# Nanobody variants against a plant stress-response A/B barrel domain

A phenylalanine near the end of a target helix is the most distinctive feature of this site: a broad aromatic ring beside small, polar serine and threonine. The target is the stress-response A/B barrel domain-containing protein from Mesangiospermae, and the binder is a nanobody. All structures and binding outcomes here are computed; they are plausible, but nothing has been measured, and whether any design really binds is unknown.

Target sequence: MGEFKHLVIVKFKADVVVEEILTGLEKLVAEIDAVKSYEWGQDLESQEMLTQGFTHAILMTFDKKEDYTLFLSHPKHAEFSGTFSTVIEKIVLLDFPATLVKPPPPPPPPPAAEVKAEV

Starting nanobody: QVQLQESGGGLVQAGGSLRLSCAASGRAANALIHGWFRQAPGTEREFVAAILRIQESTYYADSVKGRFTISIDKAKNTVYLQMNSLKPEDTAVYYCAATSLLGGLEYFQYWGQGTQVTVSS

Backbone model:
């Protein structure tokens, strides 16, 4: 099975200091081992009619759905979610097992000097 | 402390209507999603309806679509379930629930005590 994705697309309320909210989520993610990776972005390139007024995307990646379930039930996530729900104007959530179609290239092999000759 | 309290249950004849209310307080009042679930004896609890508080977009189980309407009065922190065209199979204990968890409808944090709805044939 591929990785599991938690995608959150939001518009924050007008008077919200978005950097503080996103910094809080970064701290939360750092405390929860079940989260494999976390990234976010502000929309800069899309035409407004296509964004439907949403401004930010947040993407979390988990190795498997069970790790996502651990994230959801974590006390730190529950605490942050209460704050987060008060600062957003609208939201879309997509939770899905990823279908990896074009995998990343494999990492390069280690240099020969790092491989033991006697092995 | 109870953060969600249902009211409005009772006995009604098939084809009739009832309106359930759920008063929310504390952290549950500002939850992202409010919903209704029900459980008949000998069955698992099942989803009925949900509303996203900030956008008021709604979602219904297929078995109630077109007959039930969920709504919210944000000023009163009260969620309603208007149940029309009631059938005997709608007989159950109805629970209001709420969550701010970003996991959708599977993980509700706050639950009411339940209110009985009985639909006689």
């Amino acid at each position: 099975m591929g990785e599991f994705k938690h995608l959150v697309i939001v518009k924050f309320k007008a008077d919200v200091v978005v950097e503080e909210i996103l910094t809080g989520l970064e701290k939360l993610v750092a405390e929860i081992d079940a989260v494999k990776s976390y990234e976010w972005g502000q929309d800069l390139e899309s035409q407004e009619m296509l964004t439907q007024g949403f401004t930010h995307a947040i993407l979390m990646t988990f190795d498997k759905k069970e790790d996502y379930t651990l994230f959801l039930s974590h006390p730190k996530h529950a605490e942050f979610s209460g704050t987060f729900s008060t600062v957003i104007e609208k939201i879309v959530l997509l939770d899905f097992p990823a279908t990896l179609v074009k995998p990343p290239p494999p990492p390069p092999p280690p240099p020969a000097a790092e491989v033991k000759a006697e092995v | 402390q109870v953060q969600l309290q249902e009211s409005g249950g009772g006995l009604v004849q098939a084809g009739g209507s009832l309106r359930l209310s759920c008063a929310a307080s504390g952290r549950a009042a500002n939850a992202l999603i409010h919903g209704w679930f029900r459980q008949a004896p000998g069955t698992e609890r099942e989803f009925v309806a949900a509303i996203l508080r900030i956008q008021e977009s709604t979602y219904y189980a297929d078995s109630v679509k077109g007959r039930f309407t969920i709504s919210i009065d944000k000023a009163k922190n009260t969620v309603y379930l208007q149940m029309n065209s009631l059938k005997p199979e709608d007989t159950a204990v109805y629970y209001c629930a709420a969550t701010s968890l970003l996991g959708g409808l599977e993980y509700f944090q706050y639950w009411g005590q339940g209110t009985q709805v009985t639909v006689s044939s």

The phenylalanine is target F84. Next to it, S85 offers hydrogen bonds, and the strand beyond carries E89, K90, I91 and L93. On the helices, L72, H77, A78 and S81 form another part of the surface. In the starting model, CDR1 and CDR2 of the binder cover S85 and the strand, while CDR3 reaches the helices. Each variant below changes the running best, which at first is the starting nanobody.

1. L101I is evaluated in CDR3. This binder is predicted to bind more strongly than the running best. Binder L101 packs against target H77 and A78; I101 keeps only A78, while neighboring L102 gains contacts with V8 and I91. Isoleucine is as greasy as leucine but branches closer to the backbone, which may suit this spot and its neighbor better. The mutation is carried forward.

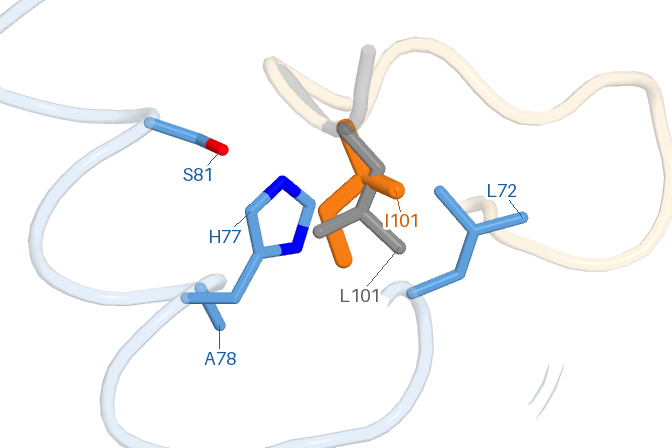
Close-up of L101I, with the old side chain in gray, the new one in orange and target residues L72, H77, A78 and S81 in blue. Throughout, dashed lines are the polar contacts of just the one model drawn; the text goes by what most predictions agree on, which may be fewer bonds.

2. In simulations of the complex, the L32F variant is predicted to bind less favorably than the running best. Binder L32, in CDR1, rests on target I88. The larger F32 reaches F84, S85, I88 and I91, but elsewhere S100 loses its hydrogen bond to S85 and L102 loses V8. The bulky ring may gain its contacts at the expense of those neighbors. L32 stays.

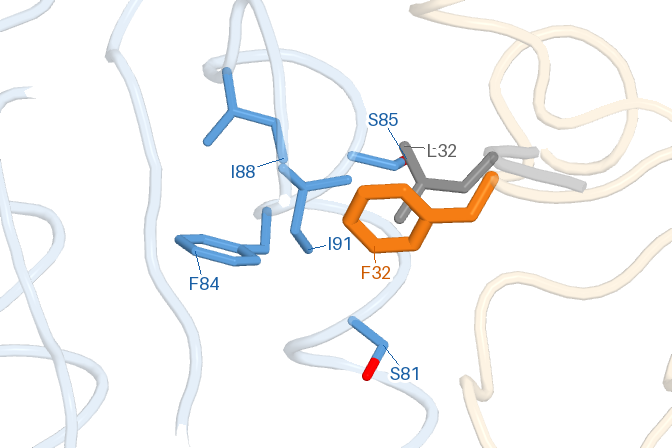
Close-up of L32F beside target residues S81, F84, S85, I88 and I91.

3. Predicted binding affinity following S100K turns out much lower. In CDR3, binder S100 packs on target S81 and hydrogen-bonds to S85. K100 only grazes S81 and has no bond to S85. The losses spread to N30's backbone hydrogen bond with S85 and to contacts of L52 and I54 on the strand. A long, charged side chain probably fits poorly where a small polar one sat. S100 is kept.

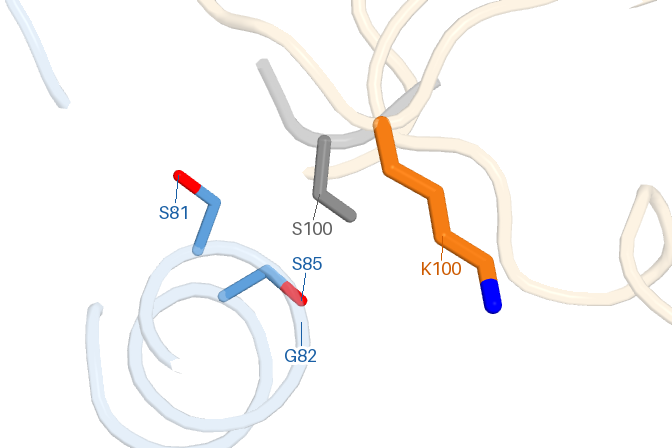
Close-up of S100K beside target residues S81, G82 and S85.

4. Once I101F is introduced, the binder becomes a much weaker one, by prediction. Binder I101 packs on target A78 from CDR3. For F101 the model gives no dependable placement, so its contacts cannot be read. Phenylalanine is considerably bulkier than isoleucine, and the likely problem is room. The running best keeps I101.

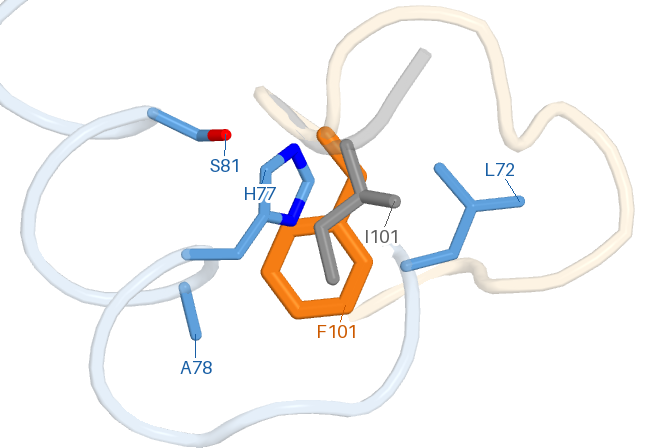
Close-up of I101F beside target residues L72, H77, A78 and S81.

5. According to the prediction, L102N makes the binder far worse at holding the target. Binder L102, also in CDR3, packs on target V8 and I91, and its backbone hydrogen-bonds to Y68. N102 has no pose that can be trusted. Asparagine is polar, so it is probably a poor substitute for leucine against greasy valine and isoleucine. L102 remains.

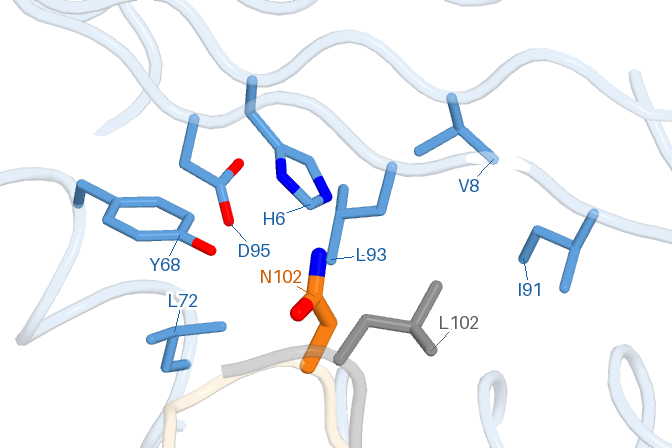
L102N laid onto the earlier design's pose, beside target residues H6, V8, Y68, L72, I91, L93 and D95.

6. I54T is evaluated in CDR2. The resulting binder is predicted to bind more strongly than the running best. Binder I54 lies across target I88, E89 and K90; T54 keeps I88 and E89 but gives up K90, and L32 gains I91. Threonine is smaller and more polar, which may suit a stretch where charged residues follow an isoleucine. The running best now carries L101I and I54T.

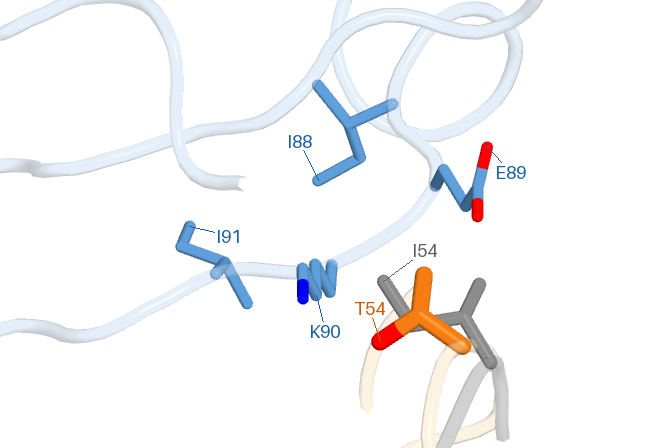
Close-up of I54T beside target residues I88, E89, K90 and I91.

7. In simulations with the target, the I101F variant, now tried alongside T54, is predicted to bind far less favorably than the running best. Binder F101 still packs on target A78, as I101 does. Elsewhere, L32 loses I88 and the backbone of L102 loses its hydrogen bond to Y68. The extra bulk may push neighboring parts of the binder out of place. I101 is retained.

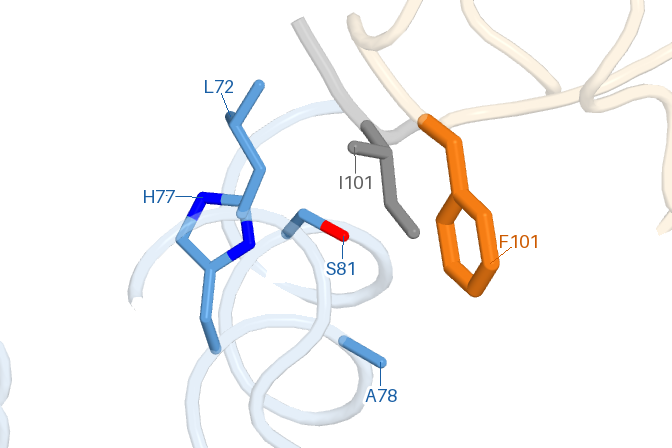
Close-up of I101F, in the background with T54, beside target residues L72, H77, A78 and S81.

8. Predicted binding affinity following L102F turns out lower. Binder L102 packs on target I91, with a backbone hydrogen bond to Y68. F102 keeps both and adds F84 and L93, yet N30's backbone loses its bond to S85 and L32 loses I88. The bulky ring may win its new contacts by disturbing CDR1. L102 stays in the running best.

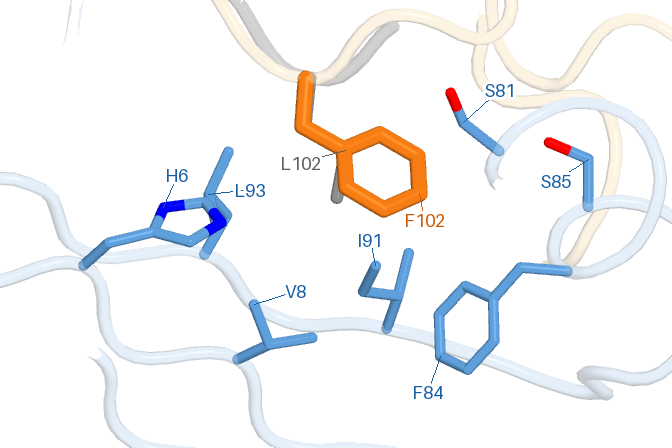
Close-up of L102F beside target residues H6, V8, S81, F84, S85, I91 and L93.

9. Once R53A is introduced, the binder is predicted to become neither clearly tighter nor clearly weaker. Binder R53, in CDR2, hydrogen-bonds through its side chain to the backbone of target S85, but it also sits near K13, which has the same positive charge. A53 makes no lasting contact, and L32 loses I91. Giving up a hydrogen bond may be offset by relief from the like charge. R53 is left in place.

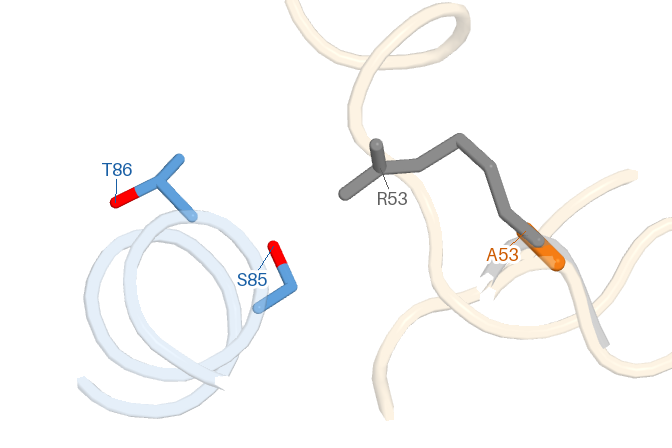
Close-up of R53A beside target residues S85 and T86.

10. According to the prediction, T54D makes the binder worse at holding the target. Binder T54 packs on target I88 and E89. D54 instead forms a salt bridge with K13 and loses both of those contacts. The new attraction apparently does not repay the loss, perhaps partly because aspartate shares its negative charge with nearby E89. T54 is retained.

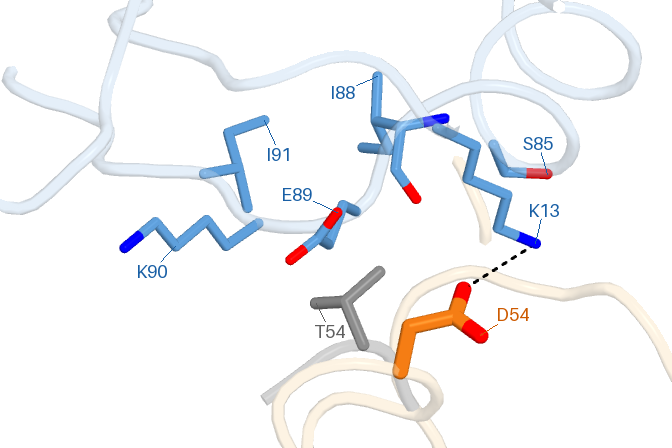
Close-up of T54D beside target residues K13, S85, I88, E89, K90 and I91.

11. Y107F is evaluated in CDR3. This binder is predicted to bind about as strongly as the running best. Binder Y107 packs on target L72 and S73, and F107 packs on the same pair. The mutation removes only the hydroxyl group, which therefore seems to add little here, while the aromatic ring remains. Y107 is kept.

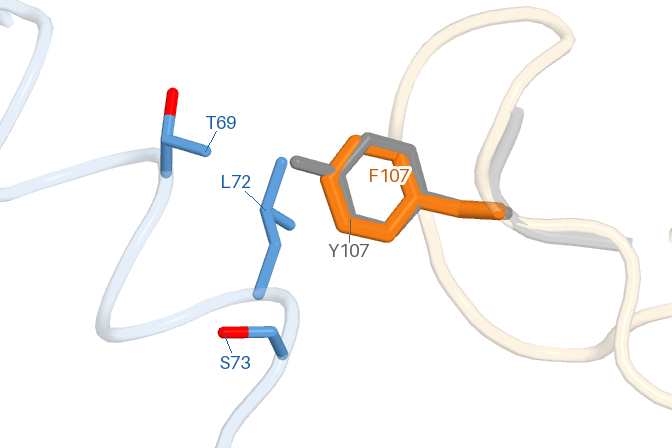
Close-up of Y107F beside target residues T69, L72 and S73.

12. In simulations of the complex, the L52F variant is predicted to bind less favorably than the running best. Binder L52, in CDR2, touches target I91 only lightly. F52 packs on it more fully, and L102 gains L93, but L32 loses I91. The bulky ring may crowd L32 away from that shared isoleucine, though the contacts do not fully settle the matter. L52 remains.

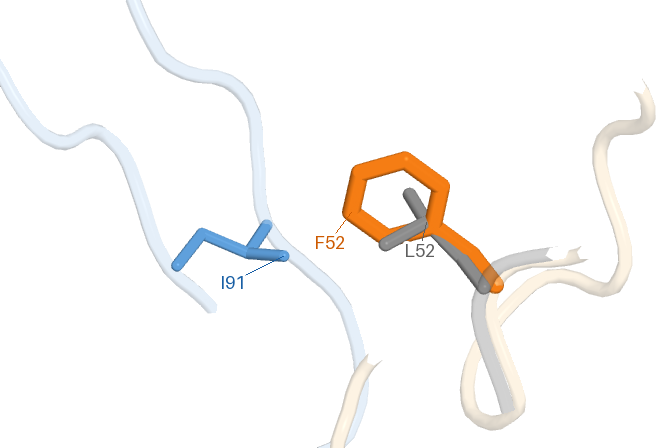
Close-up of L52F beside target residue I91.

13. Predicted binding affinity following R53S turns out roughly unchanged. As before, binder R53 has a side-chain hydrogen bond to the backbone of target S85 and a like charge near K13. S53 has no lasting contact with the target; L32 gains S85 but loses I91. This matches R53A: a small side chain, polar or not, gives a similar predicted result, which fits a balance between lost bond and relieved charge. R53 stays.

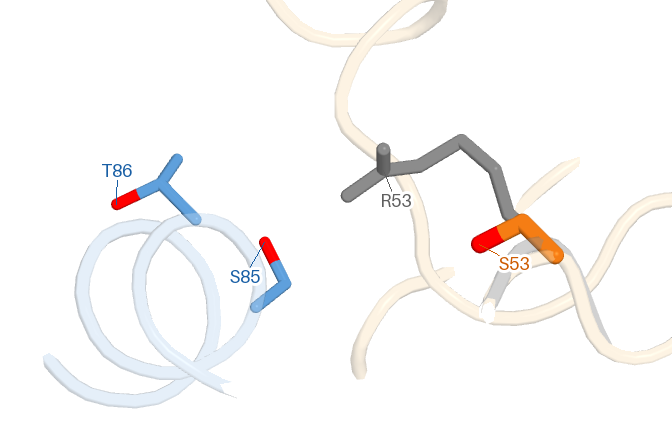
Close-up of R53S beside target residues S85 and T86.

14. Once L32F is introduced, now alongside T54, the binder becomes a tighter one, by prediction. Binder L32 packs on target I88 and I91; F32 keeps both and adds F84 and S85. T54 loses I88, and the backbone of L102 loses its bond to Y68. The same mutation is predicted to weaken the binder that has I54, so the smaller T54 may leave room for the ring. The running best now carries L101I, I54T and L32F.

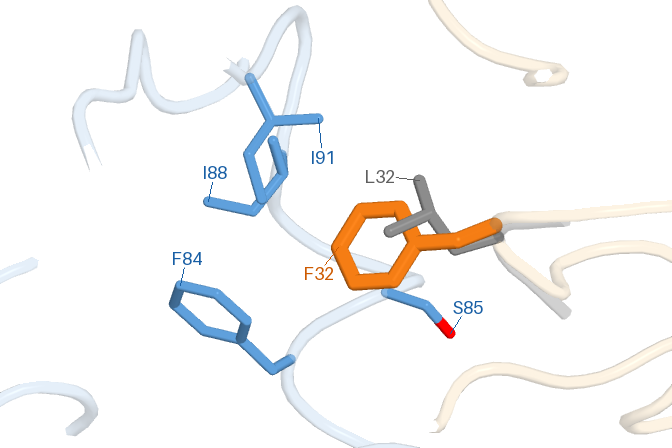
Close-up of L32F, in the background with T54, beside target residues F84, S85, I88 and I91.

15. According to the prediction, L105R makes the binder worse at holding the target. Position 105 lies in CDR3, and neither binder L105 nor R105 has a lasting contact with the target. The contacts therefore do not explain the result. L105 is kept.

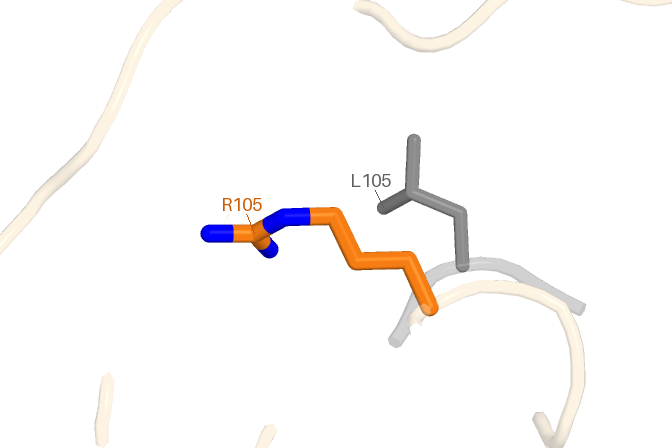
Close-up of L105R, where no target residue lies close enough to be drawn.

16. I101F is evaluated again, now alongside F32. This binder is predicted to bind far more weakly than the running best. Binder I101 packs on target A78; F101 packs on A78 and L72, and T54 regains I88. More contact does not rescue the variant, and excess bulk remains the likeliest reason across all three backgrounds. I101 stays.

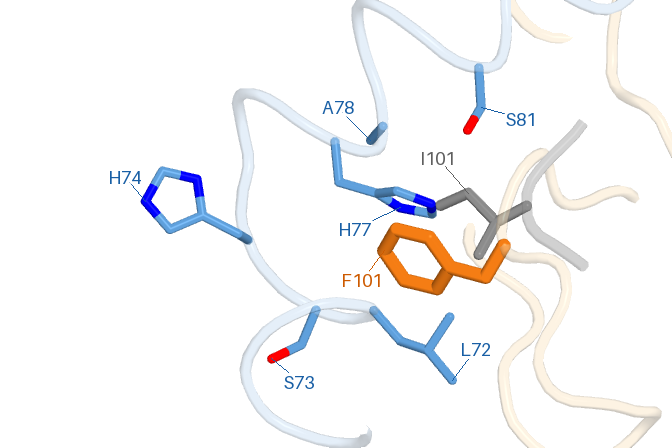
Close-up of I101F, in the background with F32, beside target residues L72, S73, H74, H77, A78 and S81.

17. In simulations with the target, the L102F variant, also now alongside F32, is predicted to bind far less favorably than the running best. Binder L102 only brushes target Y68, L72, I91, L93 and D95. F102 packs on F84, I91 and L93, and its backbone bonds to Y68. However, L52 loses I91 and S100 loses its hydrogen bond to S85. The bulky ring again seems to displace useful neighbors. L102 is retained.

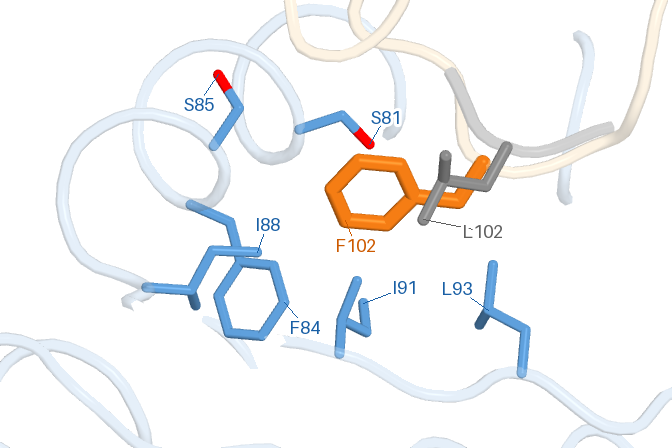
Close-up of L102F, in the background with F32, beside target residues S81, F84, S85, I88, I91 and L93.

18. Predicted binding affinity following I101L turns out lower. This returns binder position 101 to its starting residue. Both I101 and L101 pack on target A78, so the listed contacts do not separate them. The difference may lie in where the side chain branches, in line with the predicted gain from L101I. I101 remains.

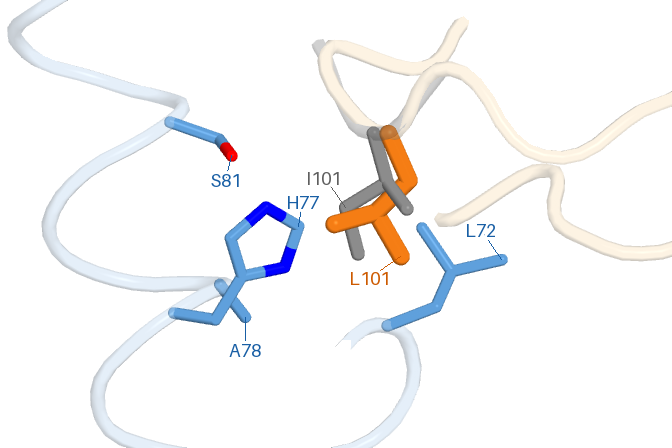
Close-up of I101L beside target residues L72, H77, A78 and S81.

19. Once L102P is introduced, the binder becomes a much weaker one, by prediction. Binder L102 has light contacts with target Y68, L72, I91, L93 and D95. P102 has no reliable placement. Proline's ring restricts the backbone, which may prevent this part of CDR3 from taking the shape it needs. L102 is kept.

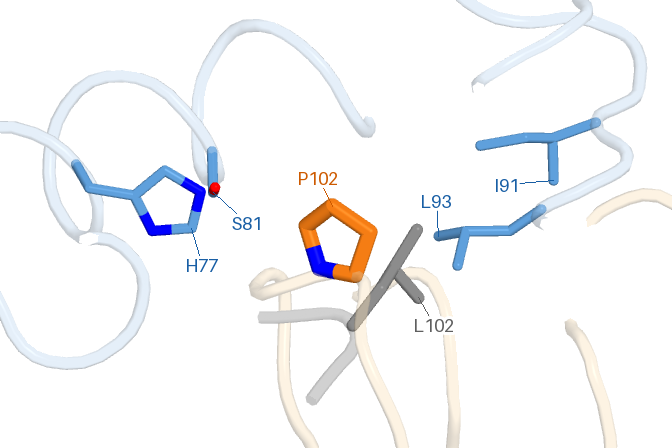
Close-up of L102P beside target residues H77, S81, I91 and L93.

The overall best is the variant carrying L32F, I54T and L101I, predicted to bind far more strongly than the starting nanobody.

Final nanobody: QVQLQESGGGLVQAGGSLRLSCAASGRAANAFIHGWFRQAPGTEREFVAAILRTQESTYYADSVKGRFTISIDKAKNTVYLQMNSLKPEDTAVYYCAATSILGGLEYFQYWGQGTQVTVSS

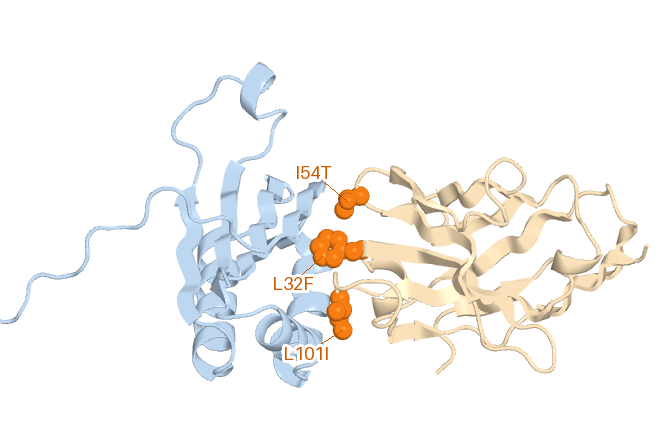
The whole final complex, with the target in pale blue, the binder in pale orange and the side chains that differ from the start as orange spheres.

What this target wants from a binder, as far as the predictions go, is a set of well-sized greasy side chains held among a few hydrogen bonds. At binder position 32, they favor phenylalanine against target F84, S85, I88 and I91, but only with threonine at 54; with isoleucine there, leucine is preferred. Position 54 itself favors small, mildly polar threonine beside E89 over isoleucine or negatively charged aspartate.

In CDR3, position 101 favors isoleucine on A78. Leucine is predicted to be weaker, and phenylalanine far weaker in every background tried. Position 102 favors leucine; asparagine, phenylalanine and proline are all predicted to weaken binding. Position 100 favors serine, which meets S81 and S85, over lysine. Position 107 accepts an aromatic ring on L72 and S73, with or without the hydroxyl; nothing without a ring has been tried there.

In CDR2, leucine at 52 is favored over phenylalanine near I91, while position 53 tolerates arginine, alanine or serine. Leucine at 105 is favored over arginine, for reasons the contacts do not show. The final model also has N30's backbone bonded to S85 and Q55 bonded to the backbone of I91; neither position has been varied, so their importance is untested. Above all, the predictions advise against judging a mutation by its own new contacts: bulky rings at 52, 101 and 102 can touch more of the target and still be expected to bind less well.